How can a small protein grip a surface that mixes exposed backbone, oily side chains and charges of both signs? That is the problem posed by this site on an SH3b domain-containing protein from Alphaproteobacteria. Covering the oily parts is favorable, but polar groups that lose their water need new partners.

The target sequence is: MRLWIALILLTAAPVAAEELADGRSGLAVPRFVSIKPSKAYLRTGPGDQYPIAWEYVRAGLPVEVIKEWGIWRQLRDSDGTIGWMNKNLLTGERHAIVTRNIRTLYEGPDLQARPVWRIEPGAIVSVTLCEAAWCRITRDGKGGYIPRNQLWGVYPTESIAD

The starting design, a 73-residue minibinder, is: MEYIPSDFIDKALVIIVSKELWEKIVEKVKKGELVLVEATPVDGKKKVALFFRPRSRFGFADKVKKELLEELK

Structure prediction before any mutation:
């Protein structure tokens, strides 16, 4: 009767990754955020010593934080490009990109609601509400409801409230 | 029903280029085939941020990089 035992010793806490996240936000990872300035460098690593690979030239561009390291965020963009950016270049304001096809915005969160706008794929929009299968979006004083699966920048099941 | 237009989403490729490649870039900018966002000297080379025209919206980043470097050879 001995011992079924012992080899649970592998529960020793992993030390490194969680301990190295000084300057972490305390927010969910992954999460969507937006680029705050009109120009922002995307680097190959978490620090100013790492080479710049891309320069984003669009304020409000949605990106996904997939990792945090100190004050640095590893981002994925809608093209699938991955790189690192300082957290001070990011805002929690939510935006999304309309995907693939010309889409219809509706007056309410219902396919039977009155259509009010057509919107081209690639349009960047503010996301003001997401609930169930629908998000409410706005751009330049125009807005309406769109199915969430027609956007890049929102998760399938997340709720966004004003 | 009116349209809300696409944004022209620009993600500029940042590369460090030799004098030879820089001169090819300048020629393509003059022809309107590239847009130069910025250029900064670095040890006798140039750090440039650029994208090319005509642009497909939502072009693949890696594909654009490959095509640009190939075209500039």

All structures and outcomes here are computed predictions, not laboratory measurements. Each round mutates the parent sequence, meaning the best design so far, and is judged against it.

Does predicted binding go up, go down or stay flat with D10K+K11V+A12L? Binder D10 and A12 pair their backbones with target V57 and E55. Between them, K11 lies against target W54 and Y56, forms salt bridges with D77 and D79, and hydrogen bonds to T81.

Down, by a wide margin, and the binder can no longer be placed reliably on the target. Valine has neither lysine's reach nor its charge, which is a plausible cause, although all three mutations remain suspects.

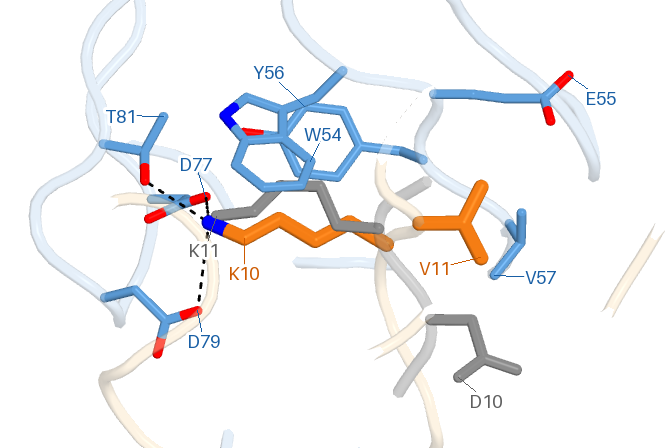
D10K and K11V near target W54, Y56, V57, D77 and D79, with old side chains gray, new ones orange and target residues blue. Dashes in these pictures mark polar contacts in a single prediction; a bond that most other predictions lack is treated as absent in the text.

Hypothetically, would S6D+E38Q+F58E make binding worse or better? Binder S6 makes a backbone hydrogen bond to target E120 and touches G122. Binder E38 hydrogen bonds to target Y41 near the like-charged E55, while F58 only grazes a patch that includes target D79 and I97.

Far worse, the prediction says, with no dependable bound arrangement. New negative charges near target E120 and D79 may be repelled, but their effects cannot be separated from that of E38Q.

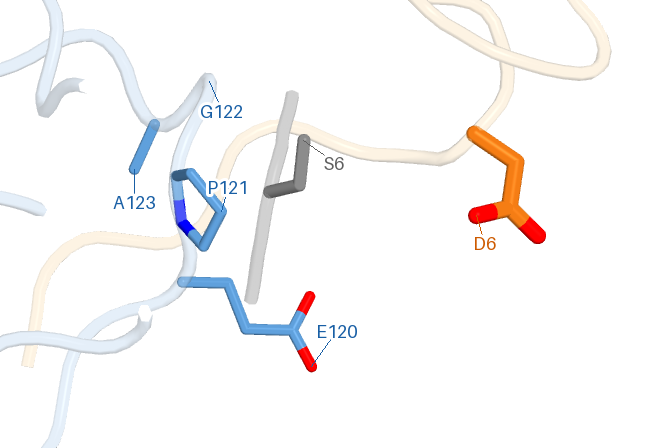
S6D, laid onto the earlier design's pose, beside target E120, P121, G122 and A123.

How does I4L+K11F bind compared with the parent sequence? Binder I4, in the first strand, nestles among target W117, I119, R139 and K142 and pairs its backbone with R118 and E120. Binder K11 reaches past target W54 to D77 and D79.

It is predicted to bind much more weakly, and its position becomes uncertain. Phenylalanine cannot replace lysine's salt bridges, and leucine branches differently from isoleucine and favors strands less. Either could be responsible.

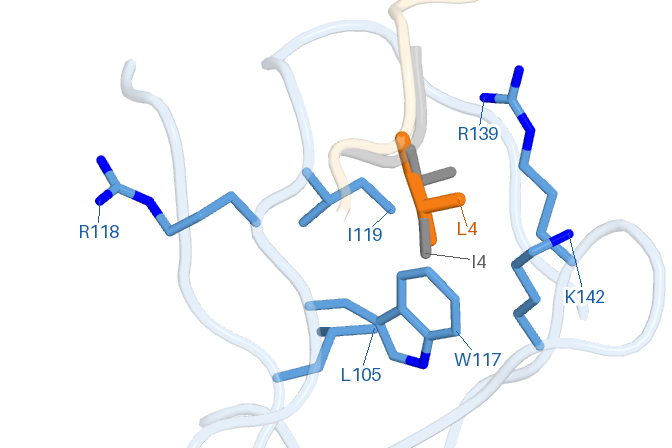
I4L among target L105, W117, I119, R139 and K142.

Suppose D7V were present: would the design become a poorer binder? D7, in a binder loop, forms a salt bridge with target R139, touches I124 and hydrogen bonds to its backbone, and pairs its own backbone with G122.

Yes, a much poorer one in the prediction, which yields no convincing complex. This mutation stands alone, so the loss belongs to position 7. The carboxylate probably anchors the loop through polar bonds that valine cannot make.

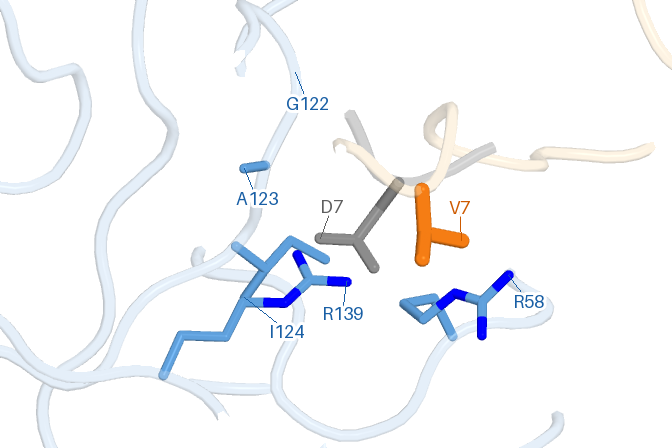
D7V beside target R58, G122, I124 and R139.

Would you expect P5K+K31S to help the binder engage? The backbone of binder P5 hydrogen bonds to target R139, while K31, in the binder's first helix, has no lasting contact with the target.

No, it is expected to hinder engagement greatly, and no clear binding mode emerges. Lysine may loosen a loop that proline holds rigid, and it brings positive charge near target R139. An effect of K31S on the fold is also possible.

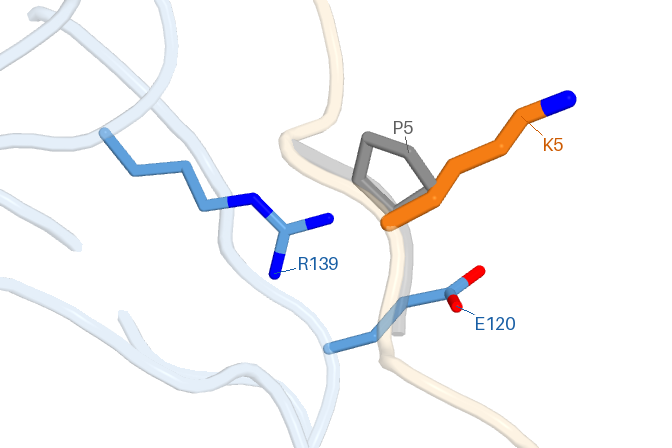
P5K near target E120 and R139.

Does A12P+E38G+K47A improve binding? These sites lie on three binder strands. A12 pairs with the backbone of target E55, E38 hydrogen bonds to target Y41, and K47 brushes target Y41 and I52.

No, it makes predicted binding far worse and leaves the docking unresolved. Proline lacks the amide hydrogen used in strand pairing, and glycine tends to destabilize strands, so the binder's sheet may suffer in several places.

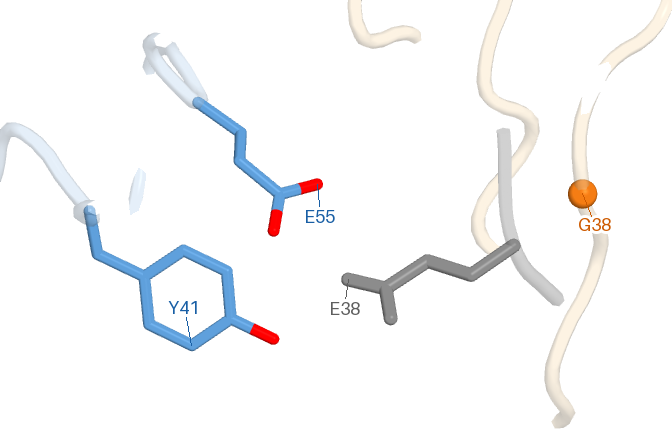
E38G, laid onto the earlier design's pose, with target Y41 and E55.

Up, down or flat: what does I4F+K11R+E38V do to binding? Binder I4 sits against target W117 and I119, K11 meets the target's acidic D77 and D79, and E38 bonds to target Y41.

Sharply down, as computed, with no trustworthy placement. Arginine keeps the charge at position 11 but changes its shape, phenylalanine adds bulk, and valine cannot hydrogen bond through its side chain. This round does not show which matters most.

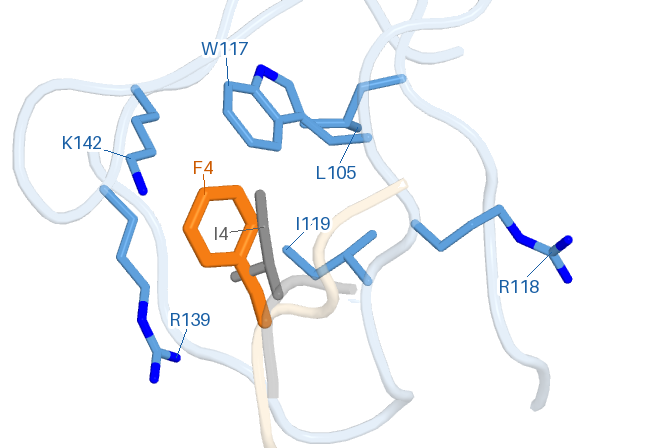
I4F among target L105, W117, I119, R139 and K142.

Would A12I+L13P+A61F make this a worse binder or a better one? Binder A12 pairs with the backbone of target E55, while L13 beside it and A61 in the second helix both rest on target W54.

Worse, according to the prediction, and the bound geometry is unclear. Proline could distort the binder's second strand, and phenylalanine could crowd target W54, though none of these mutations is tested alone.

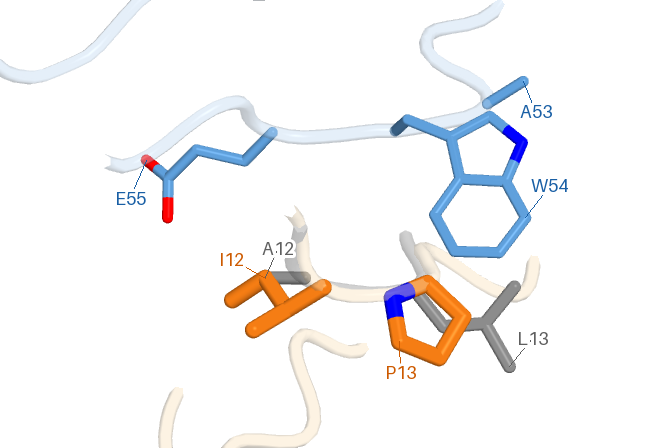
A12I and L13P alongside target A53, W54 and E55.

How does I4Y alone compare with the parent sequence? It replaces the binder isoleucine that lies among target W117, I119, R139 and K142.

It is predicted to bind far more weakly, with no well-defined complex to inspect. The space probably suits a compact, branched side chain better than a long ring with a polar tip. That reading also fits the losses with leucine and phenylalanine, although those come with other mutations.

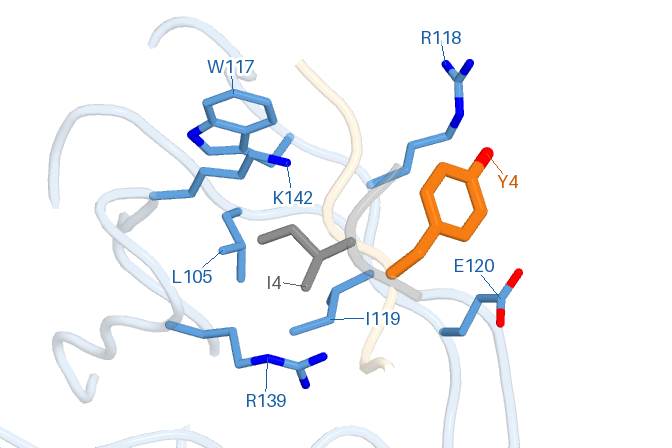
I4Y, laid onto the earlier design's pose, among target W117, I119, R139 and K142.

Suppose K47R were present: would binding be poorer? K47, on the binder's fourth strand, makes only glancing contact with target Y41 and I52.

No, predicted binding is better, and K47R joins the parent sequence. R47 now rests against target I52. The charge is unchanged, so the gain likely comes from arginine's longer reach and broad, flat end.

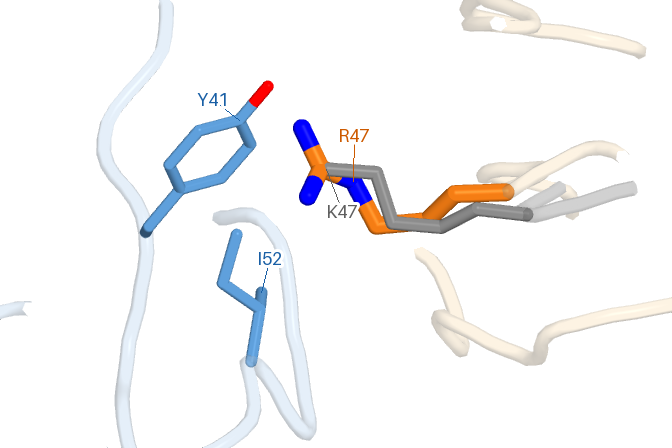
K47R beside target Y41 and I52.

Would you expect A61S to help the new parent sequence engage? The methyl group of binder A61 sits against target W54.

No, it is expected to hinder engagement severely, so alanine stays. S61 keeps no stable contact with the target, and binder F60 meets W54 instead. A hydroxyl may be poorly accommodated against the ring, or serine may unsettle the helix.

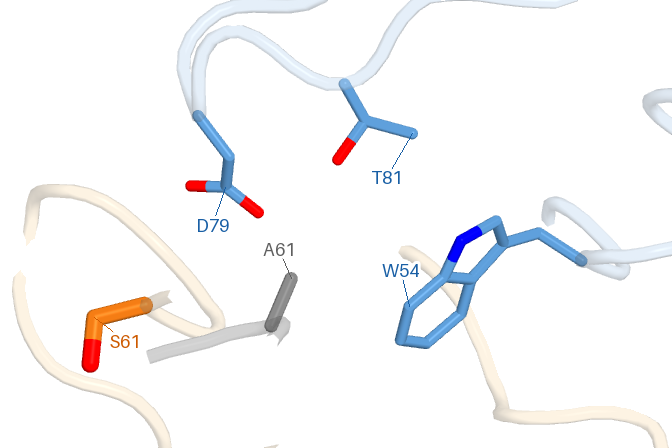
A61S near target W54, D79 and T81.

Does S6I+A12V+V14M improve binding? Binder S6 hydrogen bonds to target E120 through both backbone and side chain, and A12 pairs with target E55. Binder V14 lies along target I52 through E55, pairing its backbone with A53.

No, modelled binding is far worse, and the binder finds no definite position. Isoleucine removes serine's hydroxyl, and the larger residues at 12 and 14 may push the paired strands apart. The blame cannot be divided.

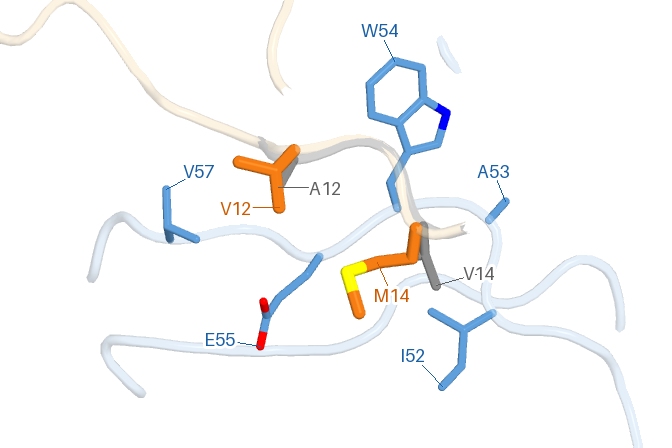
V14M and A12V along target I52, A53, W54, E55 and V57.

Is binding up, down or flat with I9P+D10L+I16V? Binder I9 skims target V57, and I16 has no regular target partner. Binder D10 pairs with the backbone of target V57 and touches L61, but sits near the like-charged D79.

Up, in the prediction, and all three mutations are carried forward. L10 keeps the V57 and L61 contacts without the charge conflict. The backbones of binder P9 and D7 now hydrogen bond to target R58, although D7 loses a salt bridge to it, and binder F8 settles against target P121 and G122. Relief of repulsion and a stiffer loop are both plausible contributors.

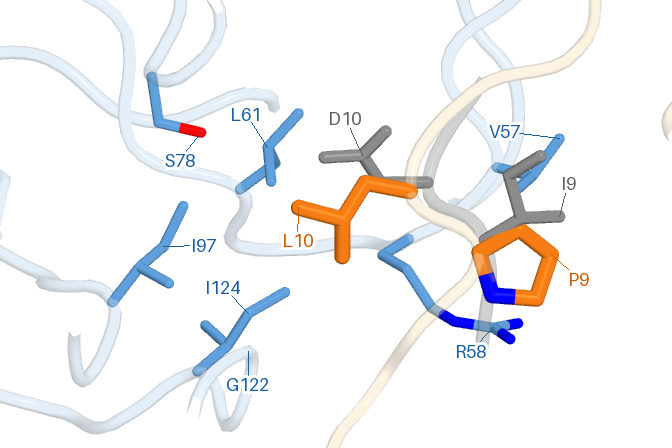
D10L and I9P near target V57, R58, L61, I97 and I124.

Hypothetically, would L13I+L21E make binding worse or better? Binder L13 leans on target W54, while L21, in the first helix, makes no sustained contact with the target.

Better, as modelled, and both mutations enter the parent sequence. I13 still touches W54. Binder K11 now hydrogen bonds to target T81 instead of simply touching it, F51 meets target V57, and the G59 backbone bonds to target D79. Binder F8 leaves target P121, and A49 leaves target E55. Isoleucine may steady the strand and glutamate may suit the helix, but neither can be credited alone.

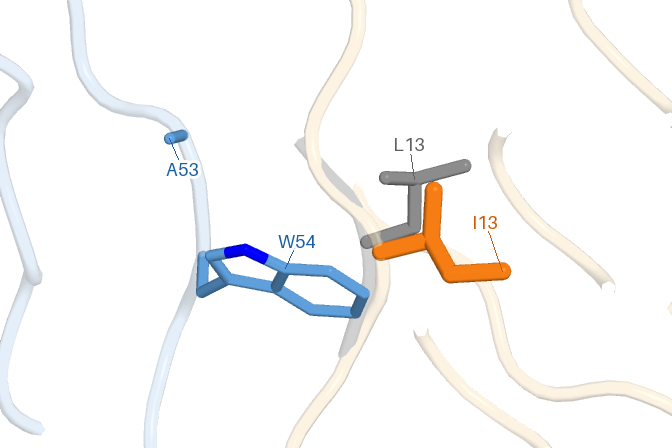
L13I beside target A53 and W54.

How does L10I bind compared with the parent sequence? Binder L10 pairs with the backbone of target V57 and lies against L61.

It is predicted to bind about as well, so leucine is retained. I10 preserves those contacts and also touches target R58, with no evident benefit. This position seems to accept either branching pattern.

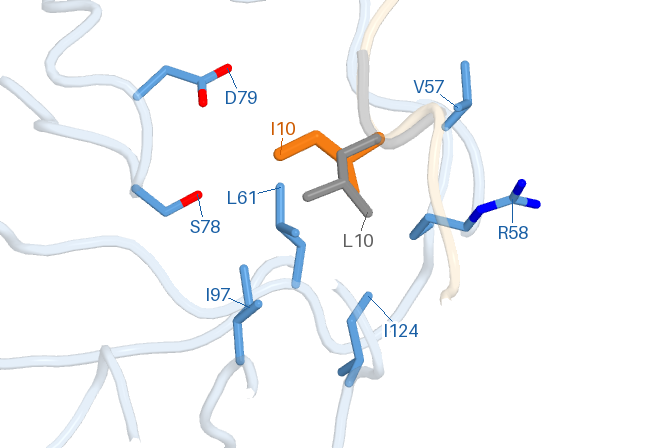
L10I near target V57, R58, L61, D79 and I97.

Suppose D7L+F51I+G59N were present: would this be a poorer binder? Binder D7 bonds to target R139 and the I124 backbone while also contacting R58 and G122. Binder F51 touches target V57, and the G59 backbone bonds to target D79.

Yes, a far poorer one by prediction, and the mutations are dropped. L7 keeps its backbone bonds to R58 and G122 but loses the salt bridge and the hydrogen bond to I124. Binder I51 shifts to target E55, and N59 loses steady contact. Further away, binder I4 leaves target R139, V14 no longer pairs with target A53, and R47 leaves target I52. Given D7V, the missing carboxylate is a likely cause, though the other mutations may add to it.

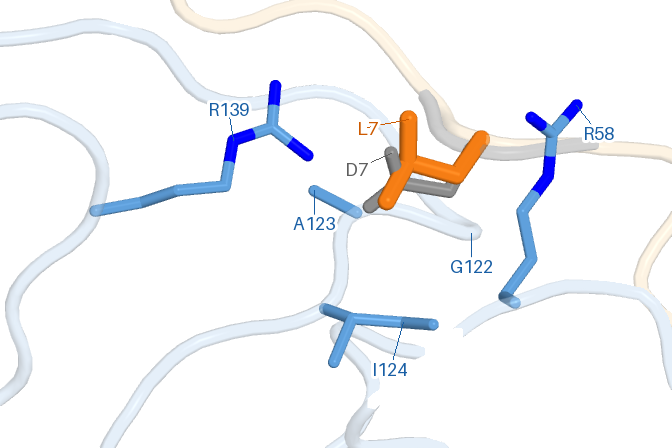
D7L beside target R58, G122, I124 and R139.

Would you expect P5K+P9L to help engagement? These binder prolines make backbone hydrogen bonds, P5 to target R139 and P9 to target R58.

No, it is expected to hinder engagement, and both prolines stay. K5 keeps the bond to R139, but L9 has no consistent partner. Binder D7 trades its backbone bond and packing with target R58 for a salt bridge, and F8 leaves target G122. New contacts from binder S6 to target P121 and from L10 to target R58 apparently do not compensate. The prolines may hold the loop in a useful shape, which would also fit the earlier round containing P5K.

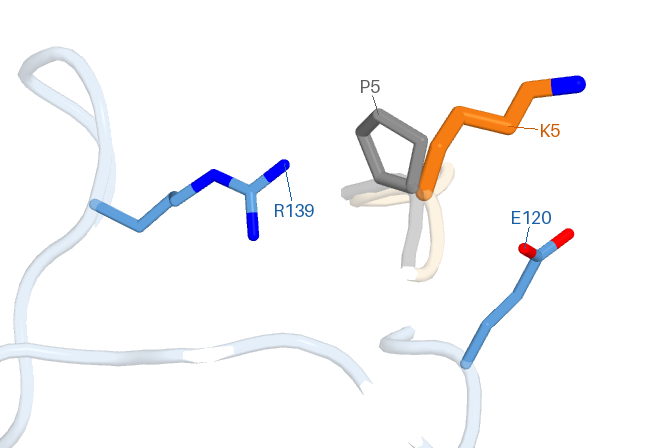
P5K beside target E120 and R139.

Which design comes out best overall? It carries I9P+D10L+L13I+I16V+L21E+K47R and is predicted to bind far better than the start, with a confidently modelled interface.

Its sequence is: MEYIPSDFPLKAIVIVVSKEEWEKIVEKVKKGELVLVEATPVDGKKRVALFFRPRSRFGFADKVKKELLEELK

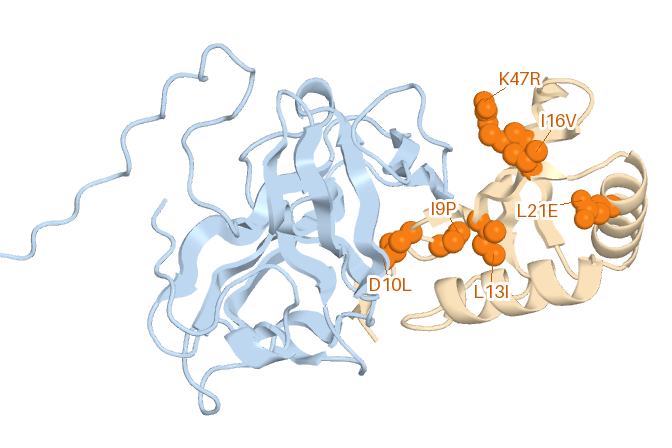
The whole final complex, with the target pale blue, the binder pale orange and side chains that differ from the start as orange spheres.

What does this target want from a binder? The predictions favor backbone pairing along two target stretches: binder E2, I4 and D7 with target R118, E120 and G122, and binder L10, A12 and V14 with target V57, E55 and A53. Single mutations give the clearest side-chain preferences: compact isoleucine at binder position 4 against target W117 and I119, aspartate at 7 facing target R139, arginine at 47 reaching target I52, and alanine at 61 against target W54.

Less directly, the predictions favor lysine at binder position 11 for target D77 and D79, leucine or isoleucine at 10, isoleucine at 13, prolines at 5 and 9, and small residues at 6, 12 and 14. They argue against an aromatic ring at 4, a hydrophobic replacement at 7 and serine at 61. On the weaker evidence of combined mutations, they also discourage proline within the second strand and acidic side chains close to target D79 or E120.